User: The target is a YceI family protein from Fulvivirga.

Target sequence: MKKYKLDTDRSKILWTGKNKKMTINGEVEFEKGNFFVELDGKLVGKLKIDLKSIKLASNDDINENQEKDFLNHLASEDFFNVDEYPFAEYEIKEITEKDAEHTIFGILKMKEKAFGLNTTGKIDIEKNGIVAESSFKLSDVNKAITDKITQKYDGEPIESIHLKTYVKADISKEKSLNN

Starting binder: MIDFENLSIDEKEFARLYRSYKNGKDEDIVLERVQKAAQKMFTKIFQHMFDFLDAKKKGKPFKAVQ

Modelled complex:
Amino acid sequence: MKKYKLDTDRSKILWTGKNKKMTINGEVEFEKGNFFVELDGKLVGKLKIDLKSIKLASNDDINENQEKDFLNHLASEDFFNVDEYPFAEYEIKEITEKDAEHTIFGILKMKEKAFGLNTTGKIDIEKNGIVAESSFKLSDVNKAITDKITQKYDGEPIESIHLKTYVKADISKEKSLNN
Amino acid sequence: MIDFENLSIDEKEFARLYRSYKNGKDEDIVLERVQKAAQKMFTKIFQHMFDFLDAKKKGKPFKAVQ
Repeated sequence: MKKYKLDTDRSKILWTGKNKKMTINGEVEFEKGNFFVELDGKLVGKLKIDLKSIKLASNDDINENQEKDFLNHLASEDFFNVDEYPFAEYEIKEITEKDAEHTIFGILKMKEKAFGLNTTGKIDIEKNGIVAESSFKLSDVNKAITDKITQKYDGEPIESIHLKTYVKADISKEKSLNN
Repeated sequence: MIDFENLSIDEKEFARLYRSYKNGKDEDIVLERVQKAAQKMFTKIFQHMFDFLDAKKKGKPFKAVQ
């Protein structure tokens, strides 16, 4: 069994949200992550997502004060409440491959609640490292379910969400010998 | 405060749905069921984000929906 440690400086989640009036983009970083490749080649692992790291990308429609108020709100008790829940966690349960594309099945934990979450992308496992990218897109969701949620809001309804995850991990050096 | 209470799925239900998917039956329906709660959660998260930003751009107080 080989152990790989997430390189938090070279790994991140890029998020995008769109409605008819604007697009917003940002990122969130990882606190840590570990992956294990078993003797049969099975990859499992856990990623710890740092909710304090959420950033909004530059946007001509959003000034610096609006950006600060937005990020403070996301951290507040009215949103993520990062003082009590600083981390989300994603645990990889299974990975399947078809036609050189991987589907990752996992459990996302936020605020002590668990959610099944599937992503698709490419995972390249090598002797000394893992490189992966995967995506989760909301534009393919059940529209009836989405409409029930957005009807409760006065603002322009969300049209699409895209979470793109980039992962780089290095082989663990703790017991690395000649390989 | 965003309420996640009625959106979660337990790990036993996840495992059961995933086995059905691996057996090749109703793949699209099973995938949707597996991540339905996460889809609702992300919809709520991003809708709150947009409503907050819209209120700030208009100089209005933000009115949180539950």

All structures and binding effects here are computed predictions rather than experimental measurements.

Which way do the binder mutations I9→V and F52→Y shift affinity?

Model: Neither way; predicted affinity is about the same. Y52 keeps the ring's packing against target D69, F70 and H73 and adds a hydrogen bond to D69. In the binder's opening loop, V9 loses a backbone hydrogen bond to target A114 and contact with F115. The starting design remains the current lead.

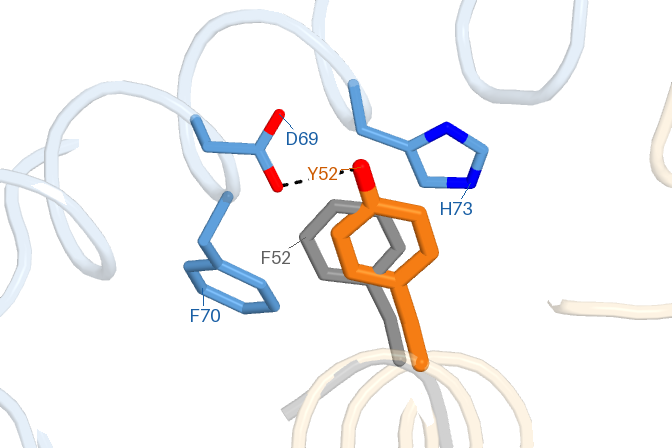
F52→Y beside target D69, F70 and H73, with the old side chain gray, the new one orange and target residues blue. Each close-up shows one of several predicted models, with close polar atoms joined by dashes; only those that persist from model to model count as bonds in the text.

User: Is F14→Y with A37→W favourable for binding?

Model: The pair is predicted to be neutral and is not kept. In the first helix, Y14 hydrogen-bonds to the backbone of target G106 but loses contact with K93 and F105. In the second, W37 rests against target F115, which alanine only grazes.

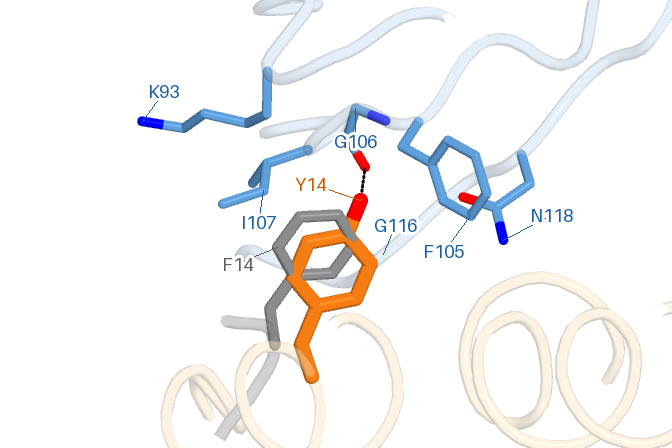
F14→Y among target K93, F105, G106, I107, G116 and N118.

User: Does the mutant with F46→W and V65→W improve on the current lead?

Model: No, they are predicted to be roughly equal. W46 still meets the target's hydrophobic W15, I158, I161 and L163, though no longer T16 and G17. In the binder's tail, W65 trades target K152 for I149 and hydrogen-bonds to Y153. Neither is kept.

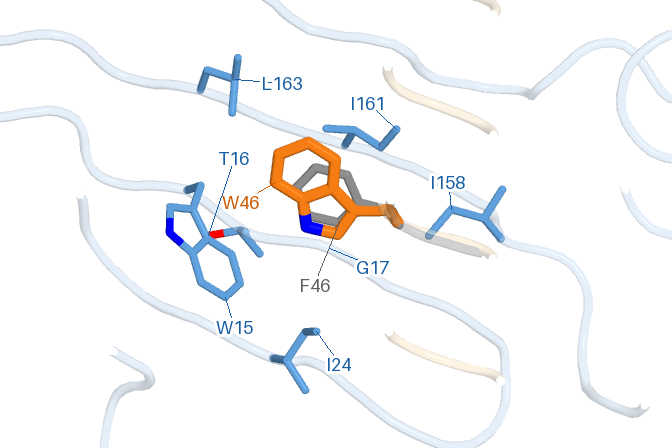
F46→W among target W15, T16, G17, I24, I158, I161 and L163.

User: Where do Q39→E and F42→L move affinity?

Model: It is expected to stay level, so the current lead stands. Both sit in the second helix. E39 keeps target L138 but loses F136, while the smaller L42 keeps target F136 and L163 but loses L108 and L117. The contacts do not explain why this thinner packing is tolerated.

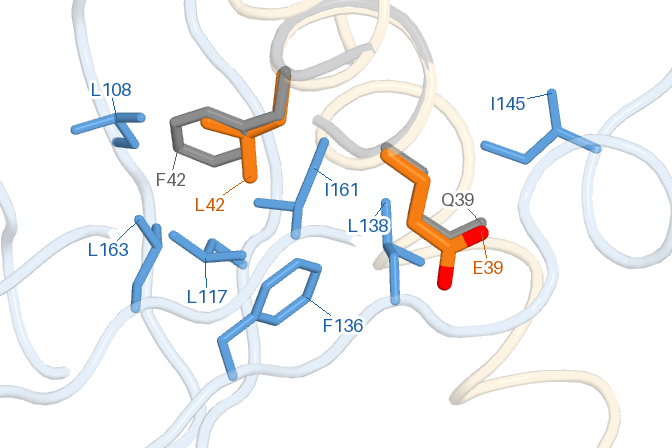
Q39→E and F42→L near target L108, L117, F136, L138 and L163.

User: Is combining F4→R with A38→K favourable?

Model: It is modelled as neutral and is set aside. R4 gives up the loop's contacts with target K111, K113 and F115. K38 keeps target L117, reaches F136 and hydrogen-bonds to the N118 backbone, so gain and loss may cancel.

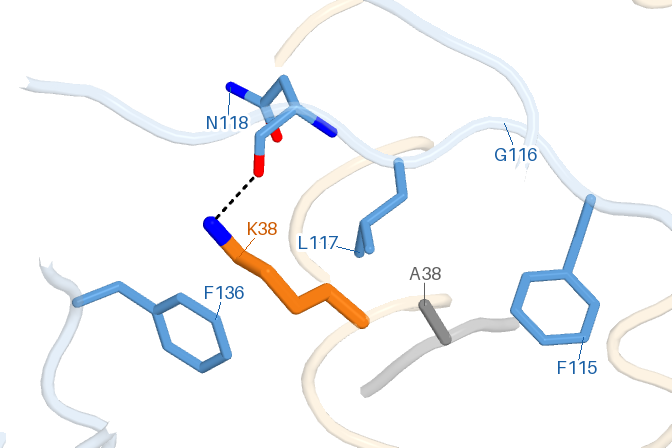
A38→K beside target F115, G116, L117, N118 and F136.

User: Is the Y18→L mutant an improvement?

Model: Yes, a predicted improvement, and it becomes the current lead. Like tyrosine, this first-helix leucine lies against target E94 and F105. Salt bridges appear from binder K22 to target E94 and from binder E27 to target K98. The smaller side chain may let the helix settle more comfortably.

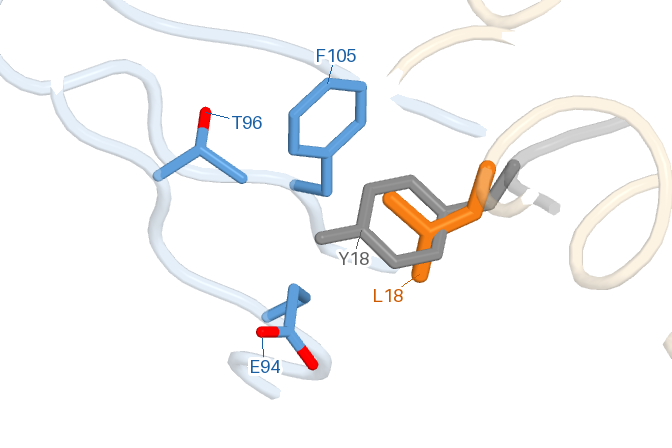
Y18→L beside target E94, T96 and F105.

User: In which direction does K44→G shift affinity?

Model: Downward in the prediction, so lysine stays. Binder K44 lies against target I149, whereas glycine only brushes I149 and Y153. Losing lysine's long carbon chain probably costs packing, and glycine may also destabilize the second helix.

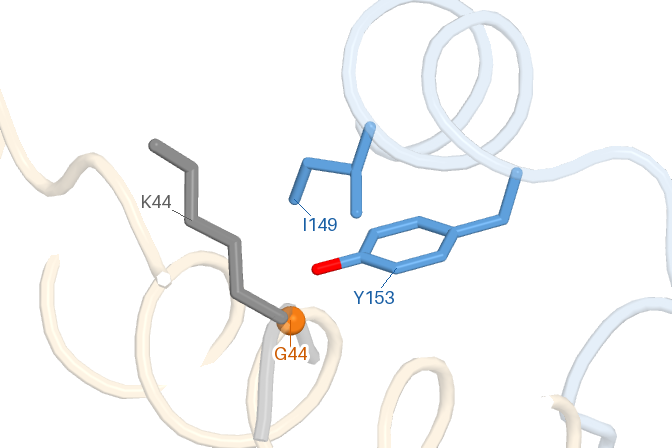
K44→G near target I149 and Y153.

User: Is I45→L a favourable change?

Model: It is predicted neither to help nor to harm, and is not adopted. Both isomers reach from the second helix to target F79 and F80, suggesting that this aromatic patch accepts either branching pattern.

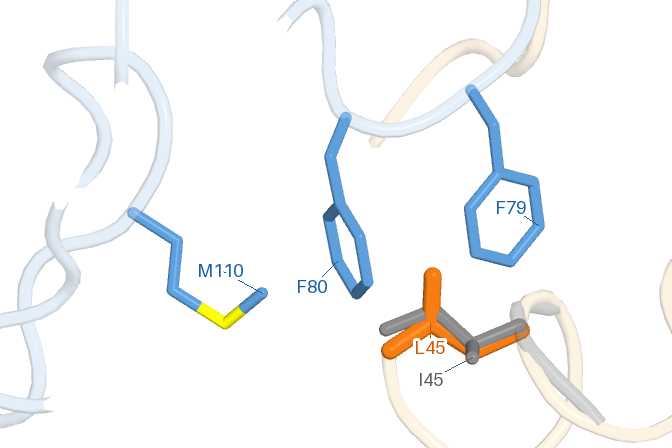
I45→L beside target F79, F80 and M110.

User: Does F14→Y with K22→L improve on the current lead?

Model: Yes, predicted binding improves, and both join L18 in the current lead. Y14 loses target F105 but hydrogen-bonds to N118 and the G106 backbone, so its hydroxyl seems to find polar partners. L22 still touches target E94, without the salt bridge. Neither mutation appears alone, so the credit belongs to the pair.

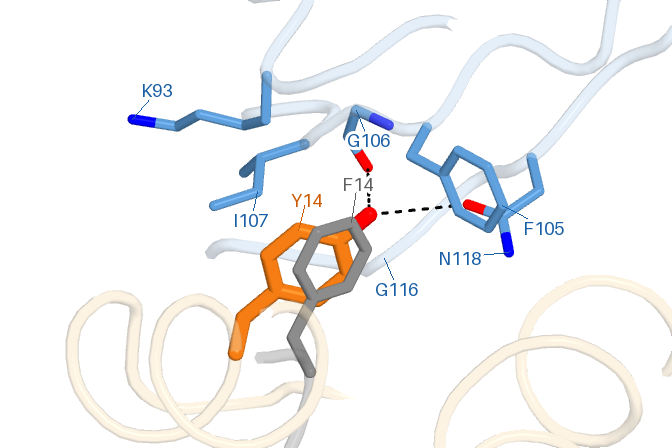
F14→Y among target K93, F105, G106, I107, G116 and N118.

User: Which way does L18→F move affinity?

Model: Sharply downward in the prediction, so leucine stays. F18 keeps target F105 and adds E94, so its own contacts do not explain the drop. Nearby, binder E11 loses packing with target K109, and binder Y14 with target K93. Since leucine also beats tyrosine here, an aromatic ring may be too bulky for the helix to sit well.

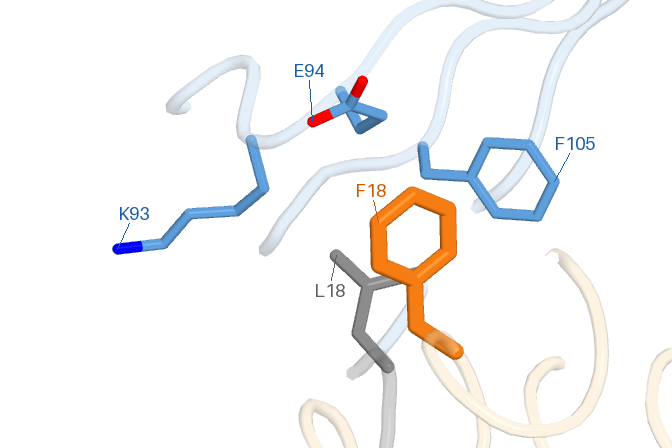
L18→F beside target K93, E94 and F105.

User: Are I9→V and Q39→E favourable together?

Model: No, they are predicted to be strongly unfavourable and are dropped. V9 retains the backbone hydrogen bond to target A114 and contact with F115. E39 keeps target L138 and trades I145 for F136. A charge on this hydrophobic surface could be costly, but E39 also appears in an earlier neutral mutant, so the cause is uncertain.

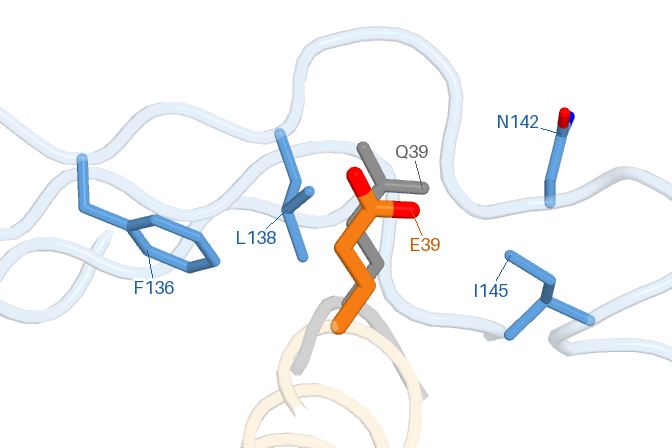
Q39→E near target F136, L138, N142 and I145.

User: Is I9→V with F52→Y an improvement when made on the current lead?

Model: No, it is a large predicted step backward and is not kept. V9 and Y52 preserve the old contacts, and Y52 adds a hydrogen bond to target D69. Elsewhere, binder L7 loses target F115, and binder Y14 loses its bond to target N118. The same pair is neutral on the starting design, so its effect seems to depend on the surrounding sequence.

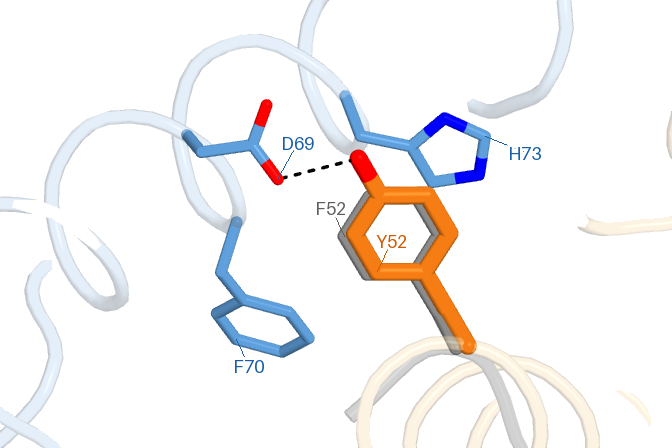
F52→Y beside target D69, F70 and H73.

User: How do F42→L and K63→E shift affinity?

Model: It is expected to drop, leaving the current lead in place. In the tail, where lysine has no lasting contact, E63 forms a salt bridge with target K152 and a backbone hydrogen bond to Y153. L42 loses target L117. That loss may outweigh the gains, although L42 is tolerated in an earlier pairing.

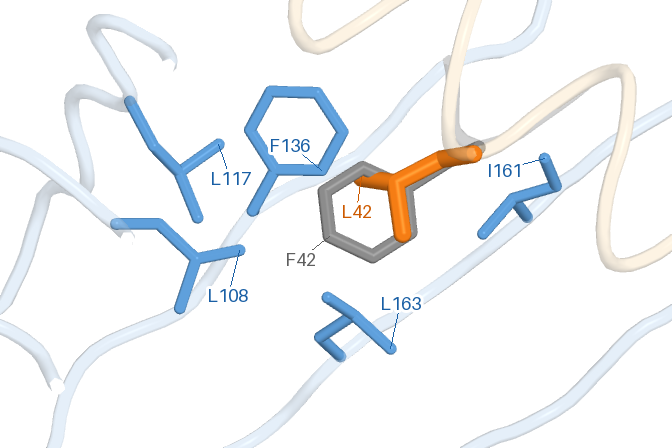
F42→L among target L108, L117, F136, I161 and L163.

User: Is L7→Y with A64→V favourable?

Model: No, it is computed to be unfavourable, and neither is kept. Binder L7 rests on target F115, while tyrosine only skims F115 and I149. V64 gives the tail a new contact with target D78, apparently without making up the difference.

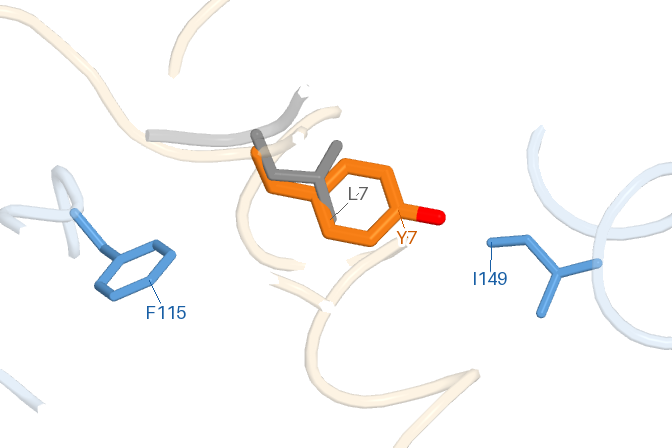
L7→Y near target F115 and I149.

User: Does the mutant with E11→V and D51→A beat the current lead?

Model: No, it is a predicted step backward and is discarded. V11 keeps target I107 but loses the salt bridge to K109, while also removing a like charge near target E91. A51 keeps target Y153 but loses hydrogen bonds to the D154 and G155 backbone. Either polar loss could be responsible.

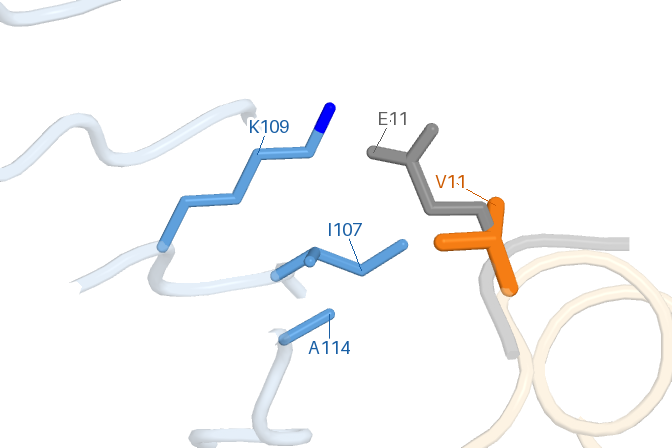
E11→V beside target I107, K109 and A114.

User: In which direction does L7→Q move affinity?

Model: Downward, according to the prediction, so leucine stays. Glutamine makes only glancing contact with target A114 and F115. As with tyrosine here, packing against F115 fades, which suggests that this target ring prefers a compact, nonpolar partner.

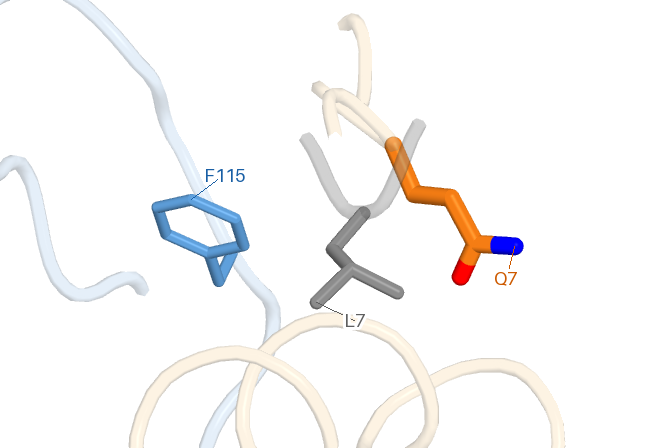
L7→Q beside target F115.

User: Is H48→N with F52→Y favourable?

Model: It is predicted to be neutral, so the current lead holds. In the second helix, N48 preserves the hydrogen bond to target H73 and contact with F79, but loses Y153. Y52 keeps the ring's packing and hydrogen-bonds to the backbone of target D69, perhaps compensating.

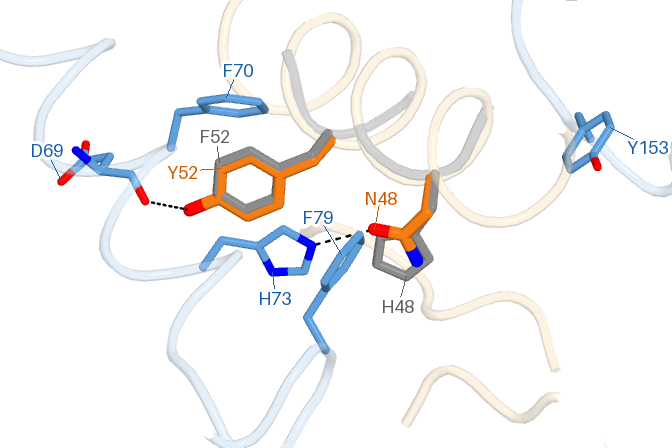
H48→N and F52→Y among target D69, F70, H73, F79 and Y153.

User: Which design is best overall, and what does this target want from a binder?

Model: The best carries F14→Y, Y18→L and K22→L. It is predicted to bind far better than the start, and its interface is modelled with confidence.

Final binder: MIDFENLSIDEKEYARLLRSYLNGKDEDIVLERVQKAAQKMFTKIFQHMFDFLDAKKKGKPFKAVQ

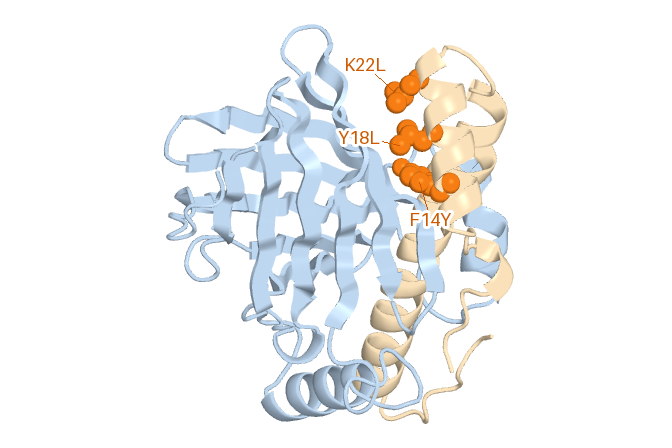
The final complex, with the target pale blue, the binder pale orange and side chains that differ from the start as orange spheres.

The predictions favour a hydrophobic face along the binder's second helix. Binder F42 meets target L117, F136 and L163; binder F46, M49 and F50 cover the region around target W15, I24, F70 and I158; and binder F52 meets target F70 and H73. Position 45 accepts isoleucine or leucine, while position 44 does better with lysine than glycine. Alongside, binder Q47 and D51 hydrogen-bond to the target's backbone between D154 and I158.

In the binder's opening loop and first helix, the predictions favour L7 and I9 against target F115, L18 against target F105, and the hydrogen-bonding Y14 together with L22.

They disfavour phenylalanine or tyrosine at binder position 18, glutamine at 7, and removing the acidic groups of E11 and D51 together. I9→V deserves caution, since both mutants carrying it on the final design fare far worse, though it is never isolated. Extra contacts or hydrogen bonds alone do not reliably raise predicted affinity.